# Single edits to a minibinder against NEURL4

The starting design is a helical, 93-residue minibinder modelled against a portion of human Neuralized-like protein 4 (NEURL4). Every structure and every verdict on binding here comes from computation, not from experiment.

Target: TLEFLENHGKNILLSNGNRTATRVASYNQGIVVINQPLVPQLLVQVRIDFLNRQWTSSLVLGVITCAPERLNFPASACALKRAAWLLRGRGVFHNGLKICEKFGPNLDTCPEGTILGLRLDSSGGLHLHVNGVDQGVAVPDVPQPCHALVDLYGQCEQVTIVNP

Starting design: SDAFRLFFEAFGIIERGGDPEEALKKAKEAFELFIKEGNLDFAAFTAIMIVELLKKLGKDPEEIKKWIEIAIELAEKAGNKWLVELARKLEKE

Folding the sequences together gives this model.
Amino acid sequence: TLEFLENHGKNILLSNGNRTATRVASYNQGIVVINQPLVPQLLVQVRIDFLNRQWTSSLVLGVITCAPERLNFPASACALKRAAWLLRGRGVFHNGLKICEKFGPNLDTCPEGTILGLRLDSSGGLHLHVNGVDQGVAVPDVPQPCHALVDLYGQCEQVTIVNP
Amino acid sequence: SDAFRLFFEAFGIIERGGDPEEALKKAKEAFELFIKEGNLDFAAFTAIMIVELLKKLGKDPEEIKKWIEIAIELAEKAGNKWLVELARKLEKE
């Protein structure tokens, strides 16, 4: 079953059979990783459960292509300079560099209840889903194996893994 | 859930420097719901929050000690070593 890995950011407390991640301090140190790598038939979905609109920026979604079990996570996902492909705001980032200015909706404006999904297509393209609707290919050729990552940054205080 | 909504309301009050009595009320309500739901990790963490609020409010040391014991017991039952360490730090003041 899909769960968040026990290796996660320092400010995260896992619950609900490790399917719910909650940031319980500050605004950062909130990186979580899904325990199974993405495969073409797997849609990993998380629901935004709680937001604090006091912050300007919200969660970051993406994938990492290195083994996550022993990785030392930085304070935020955007500080990952290796093996990372991230969706932040409206942008797409690779290893800390913006490679696309606009893709899909602005993650900073997604309300509570939004279900965000990540999947690979047969060509290794990374797709974003929003409330069940495929937003297209964010990253055309992601190396495999890769794991879905969520950074409960800023506004985002809790997410839960949900089944499609 | 109602438990998490109350938890985040209490946390928000603390974060913005609001009324600690209001935060305490909400935290105690969240605690009861986490217990009812069997969410021992968050029951323990919420008990820790309650201790910090009681200390801030200058409440009875015996009430504070009781909540510390509750936090430790729940953290141990949850099997969460990080929460046990956090709760035991409360004994040191």
């Amino acid at each position: 079953t899909l769960e968040f890995l026990e290796n996660h950011g320092k400010n995260i407390l896992l619950s609900n059979g490790n399917r719910t991640a909650t940031r319980v301090a500050s605004y950062n140190q909130g990186i979580v990783v899904i325990n199974q790598p993405l495969v073409p038939q797997l849609l990993v979905q998380v629901r935004i459960d709680f937001l604090n609109r006091q912050w300007t920026s919200s969660l970051v979604l993406g994938v990492i292509t290195c083994a996550p079990e022993r990785l030392n996570f930085p304070a935020s996902a955007c500080a990952l300079k290796r093996a990372a492909w991230l969706l932040r705001g409206r942008g797409v980032f690779h290893n800390g560099l913006k490679i696309c200015e606009k893709f899909g909706p602005n993650l900073d404006t997604c309300p509570e209840g939004t279900i965000l999904g990540l999947r690979l297509d047969s060509s290794g393209g990374l797709h974003l889903h929003v409330n069940g609707v495929d937003q297209g290919v964010a990253v055309p050729d992601v190396p495999q194996p890769c794991h879905a990552l969520v950074d409960l940054y800023g506004q985002c205080e809790q997410v839960t893994i949900v089944n499609p | 859930s109602d438990a998490f909504r109350l938890f985040f309301e209490a946390f928000g009050i603390i974060e913005r420097g609001g009324d600690p009595e209001e935060a305490l009320k909400k935290a105690k309500e969240a605690f009861e719901l986490f217990i009812k739901e069997g969410n021992l990790d968050f029951a323990a963490f919420t008990a820790i929050m309650i201790v910090e609020l009681l200390k801030k409010l200058g409440k009875d040391p015996e009430e504070i000690k009781k909540w510390i014991e509750i936090a430790i017991e729940l953290a141990e039952k949850a099997g969460n070593k990080w929460l046990v360490e956090l709760a035991r730090k409360l004994e040191k003041e």

The binder lies across the target's strands and loops, mainly through phenylalanines. On helix 1, Phe4 rests against target Phe50 and Gln158, Phe8 against target Thr22, Phe50 and Glu157, and Phe11 against target Val24 and Ala25. Binder Arg5 meets target Phe50 and forms a salt bridge with target Glu112.

On helix 3, Phe42 covers target Leu13, Ser15, Thr22 and Val24, while Phe45 contacts target Leu13 and Val24. Leu83 on helix 5 also reaches target Leu13. This design is the first lead, and each mutant is built from the current lead.

## 1. Asparagine in place of Phe8

Binder Phe8, on helix 1, lies against target Thr22, Phe50 and Glu157. The mutant underperforms the starting design in silico by a wide margin. No reliable bound arrangement emerges, probably because a small polar amide cannot cover the surface that the ring does. Phe8 stays.

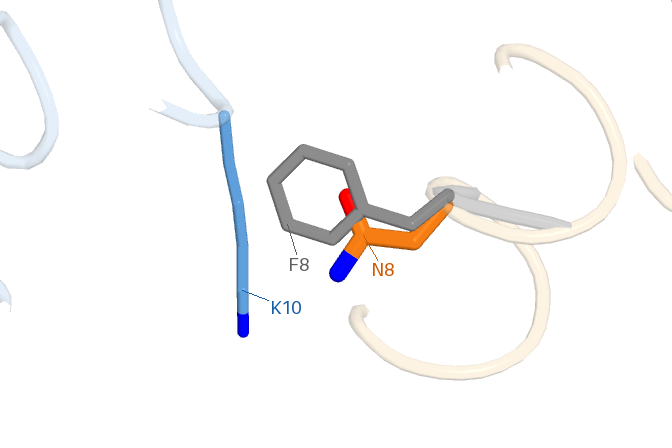
Asparagine (orange) in place of Phe8 (gray), with target Lys10 (blue) and the old binder overlaid on the new pose. In every panel, a dashed line is a polar contact in that particular model; the discussion ignores those that don't recur across predictions.

## 2. Isoleucine in place of Asp41

On helix 3, binder Asp41 only grazes target Leu13 and Leu14. In silico, the mutant falls far below the current lead and is dropped. Its placement on the target is uncertain. The slim original contacts do not explain so large a loss, though the position may need a polar or acidic group.

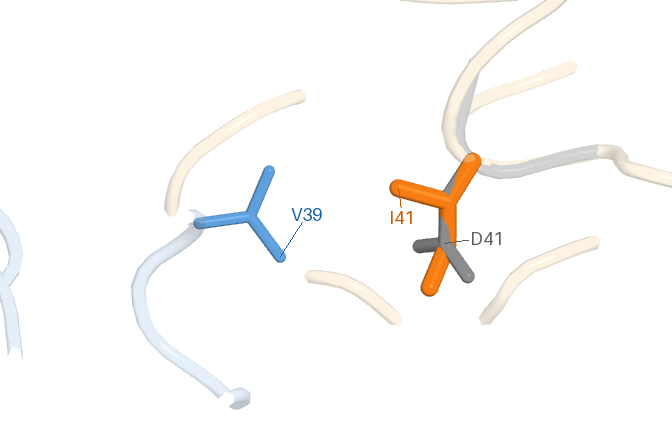
Isoleucine in place of Asp41, with target Val39 and the old binder overlaid on the new pose.

## 3. Glutamate in place of Asp41

This edit again replaces the binder aspartate that skims target Leu13 and Leu14. The mutant outperforms the current lead in silico. Glu41 rests against target Leu13, suggesting that the extra methylene supplies useful reach while preserving the charge. The edit is carried forward.

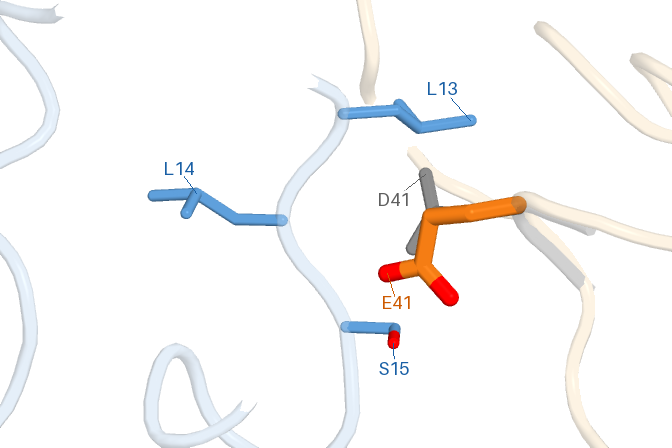
Glutamate in place of Asp41, with target Leu13, Leu14 and Ser15.

## 4. Leucine in place of Glu41

The binder's new Glu41 contacts target Leu13. With leucine there, the design heavily underperforms the current lead in silico and has no dependable pose. Both branched hydrophobic residues fare poorly here, so the carboxylate seems to matter even beside a target leucine. Glu41 is retained.

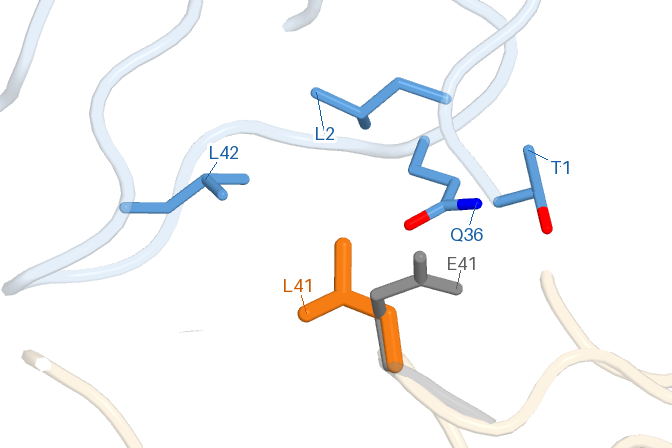
Leucine in place of Glu41, with target Thr1, Leu2, Gln36 and Leu42 and the old binder overlaid on the new pose.

## 5. Arginine in place of Phe42

Binder Phe42, on helix 3, spans target Leu13, Ser15, Thr22 and Val24. The result is a large in silico loss against the current lead. The mutant cannot be placed with confidence, likely because a flexible, charged chain is costly to bury on this largely nonpolar patch. Phe42 remains.

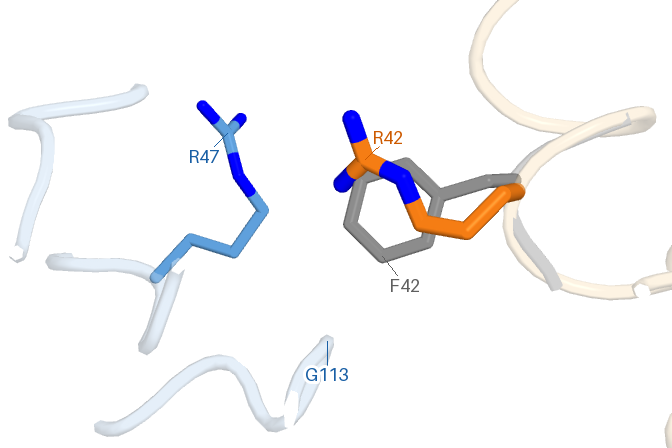
Arginine in place of Phe42, with target Arg47 and Gly113 and the old binder overlaid on the new pose.

## 6. Leucine in place of Phe4

In the current lead, Phe4 on helix 1 leans on target Phe50. The mutant underperforms severely in silico and is set aside. No convincing pose is predicted. Hydrophobicity alone appears insufficient, perhaps because leucine lacks the reach and flat face to meet the target's ring.

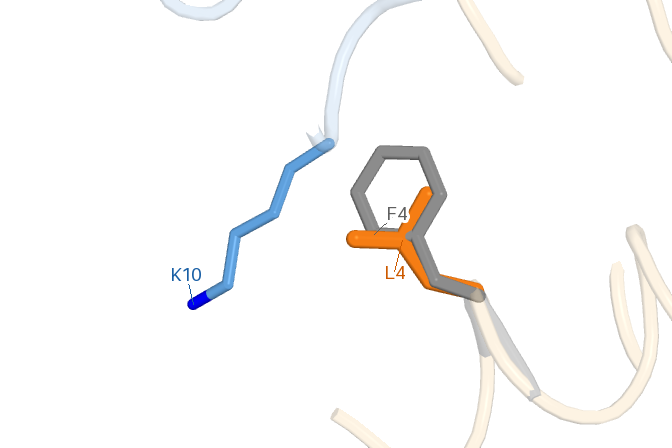
Leucine in place of Phe4, with target Lys10 and the old binder overlaid on the new pose.

## 7. Valine in place of Gly12

Binder Gly12, on helix 1, makes no consistent contact with the target. The current lead far outperforms this mutant in silico and is kept.

Val12 just brushes target Asn52. Binder Phe4 and Phe11 pick up target Gln158 and Ala25, respectively, while binder Glu41 loses target Leu13. Branching close to the backbone may nudge the binder out of position without offering a polar interaction in return.

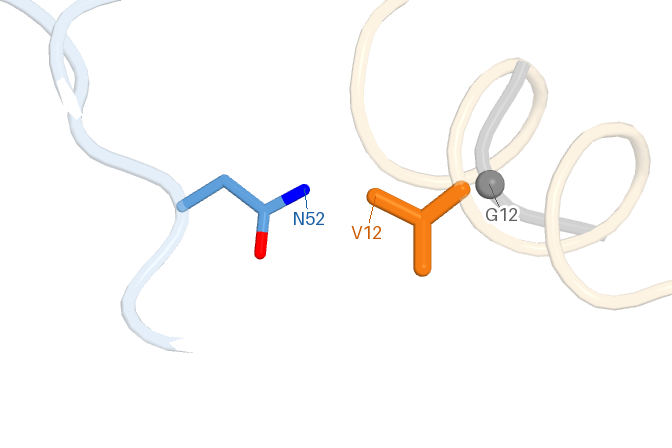
Valine in place of Gly12, with target Asn52.

## 8. Arginine in place of Gly12

The same binder glycine, with no steady target partner, now gives way to a long, positive side chain. This mutant greatly outperforms the current lead in silico.

Arg12 forms a hydrogen bond to the backbone of target Leu51 and a salt bridge with target Glu157. The position apparently has room for a side chain that is slender near the helix and long enough to reach these polar groups. Arg12 joins Glu41 in the current lead.

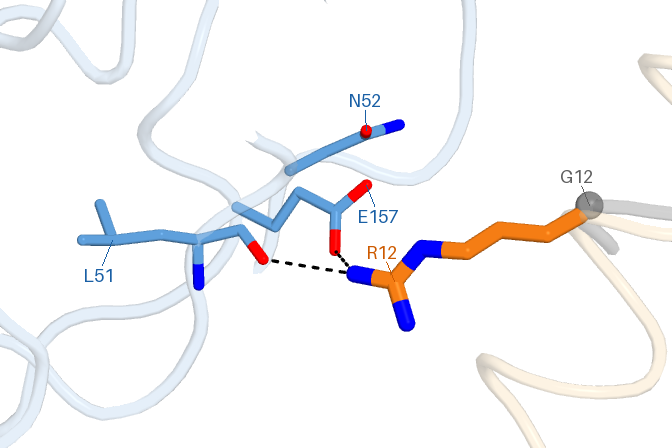
Arginine in place of Gly12, with target Leu51, Asn52 and Glu157.

## 9. Aspartate in place of Phe8

Binder Phe8 still sits among target Thr22, Phe50 and Glu157. In silico, the mutant underperforms the current lead by a long way, and its position on the target is unresolved. As with asparagine, losing the ring is the likely cause, and repulsion from target Glu157 may add to it. The edit is dropped.

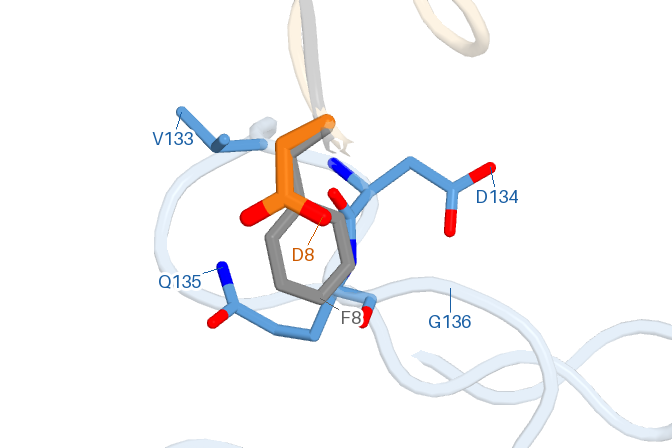
Aspartate in place of Phe8, with target Val133, Asp134, Gln135 and Gly136 and the old binder overlaid on the new pose.

## 10. Tyrosine in place of Phe4

This edit adds a hydroxyl to the binder ring that touches target Phe50. The mutant underperforms the current lead in silico, so Phe4 stays.

Tyr4 contacts target Phe50 and Gln158 and hydrogen-bonds to target Ser15. Binder Arg5 regains target Phe50 and its salt bridge with target Glu112, and binder Trp82 meets target Val24. These gains do not explain the decline. One possibility is that stripping water from the hydroxyl costs more than its new bond repays.

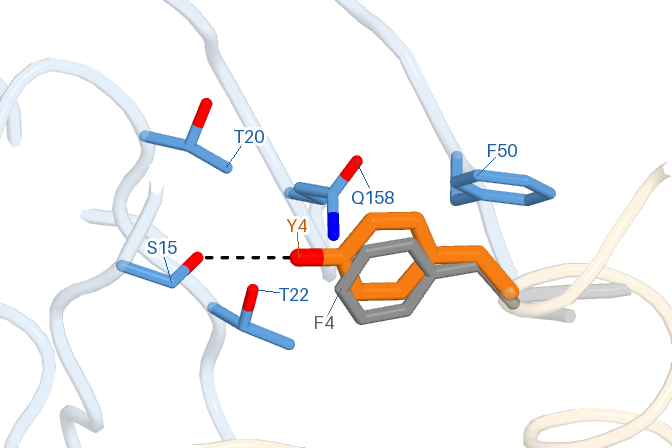
Tyrosine in place of Phe4, with target Ser15, Thr20, Thr22, Phe50 and Gln158.

## 11. Valine in place of Phe11

Binder Phe11, on helix 1, rests on target Val24 in the current lead. The mutant comes out roughly level in silico. Val11 has no persistent target contact, which suggests that the ring contributes little here. The current lead is unchanged.

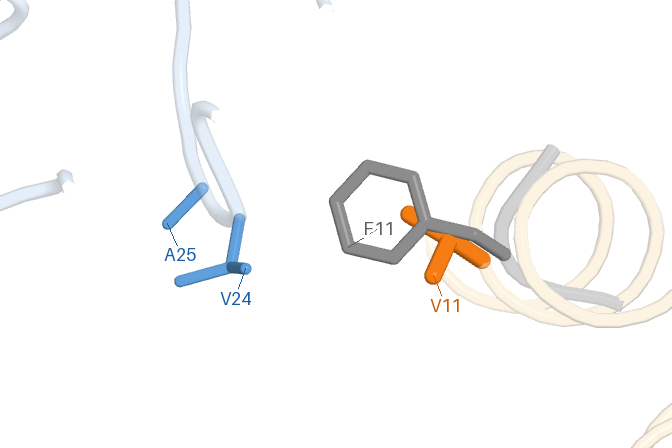
Valine in place of Phe11, with target Val24 and Ala25.

## 12. Arginine in place of Phe11

The binder ring beside target Val24 is exchanged this time for a charged chain. In silico, the mutant outperforms the current lead.

Arg11 lies along target Val24 and Ala25, hydrogen-bonds to the backbones of target Arg23 and Ser26, and forms a salt bridge with target Glu157. These interactions seem to outweigh two costs: the positive charge of target Arg23 is close by, and binder Arg12 loses its bond to target Leu51. Arg11 is carried forward.

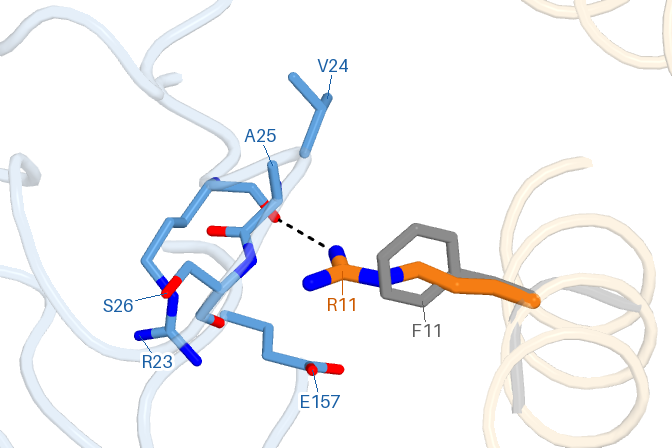
Arginine in place of Phe11, with target Arg23, Val24, Ala25, Ser26 and Glu157.

## 13. Aspartate in place of Arg5

By now, binder Arg5 on helix 1 makes only glancing contact with target Phe50. The mutant slightly underperforms the current lead in silico and is not kept.

Asp5 settles against target Phe50, and binder Arg11 trades its backbone bond with target Ser26 for one with target Val24. Binder Glu15 also comes near target Glu157, a pairing of like charges that may account for the small loss.

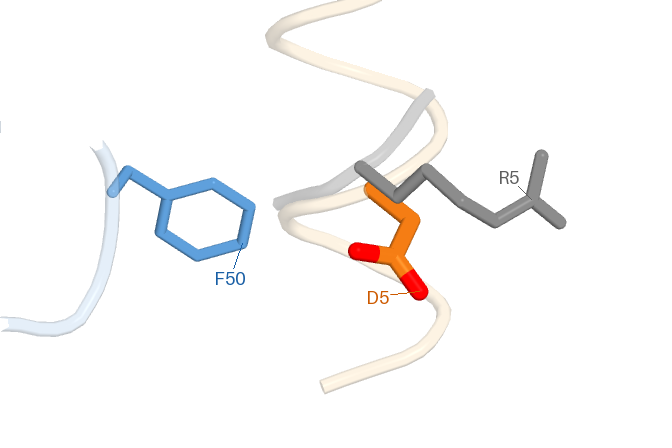
Aspartate in place of Arg5, with target Phe50.

## 14. Glutamate in place of Asn39

Binder Asn39 sits in a loop and lightly touches target Ser15. Against the current lead, the mutant underperforms sharply in silico.

Glu39 contacts target Ser15 and hydrogen-bonds to the backbone of target Asn16, but binder Glu41 loses target Ser15 and binder Trp82 loses target Leu13. Binder Arg11 again switches from target Ser26 to Val24, while binder Glu15 bonds to target Asn52 and approaches the like-charged target Glu157. The new loop contact may come at the price of unsettling the wider interface. Asn39 stays.

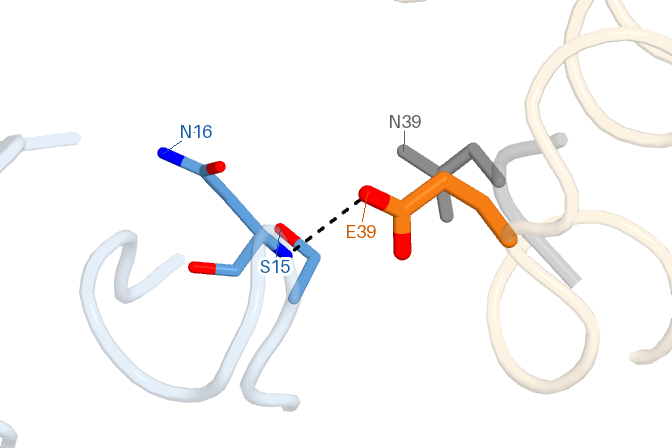
Glutamate in place of Asn39, with target Ser15 and Asn16.

## The final design

Mutant 12 is the best overall and far outperforms the starting design in silico, with a confidently predicted interface. It carries arginine in place of Phe11, arginine in place of Gly12 and glutamate in place of Asp41.

Final sequence: SDAFRLFFEARRIIERGGDPEEALKKAKEAFELFIKEGNLEFAAFTAIMIVELLKKLGKDPEEIKKWIEIAIELAEKAGNKWLVELARKLEKE

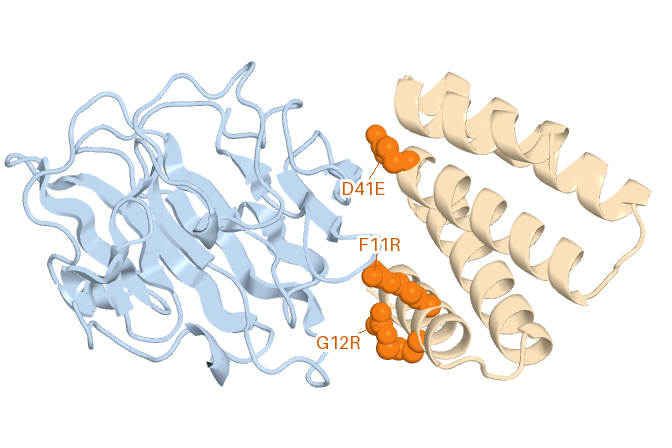
The final complex, with the target in pale blue, the binder in pale orange and the side chains that differ from the start as orange spheres.

## What this target wants from a binder

The predictions favor an aromatic core, with binder Phe4 and Phe8 against target Phe50 and binder Phe42 across target Leu13 and Val24. Every replacement tried at these positions underperforms, even tyrosine at position 4. Binder Phe45, Trp82 and Leu83 also gather around target Leu13, though no edit tests them.

Around that core, the predictions favor long, charged side chains at particular places. Arginines at binder positions 11 and 12 both pair with target Glu157, and Arg11 also bonds to the target backbone. At binder position 41, glutamate does best, followed by aspartate.

The modelled results argue against branched hydrophobic residues at binder positions 12 and 41, against glutamate at 39 and, mildly, against aspartate at 5. They also show that a new hydrogen bond does not ensure better predicted binding, so each edit needs to be judged across the whole interface.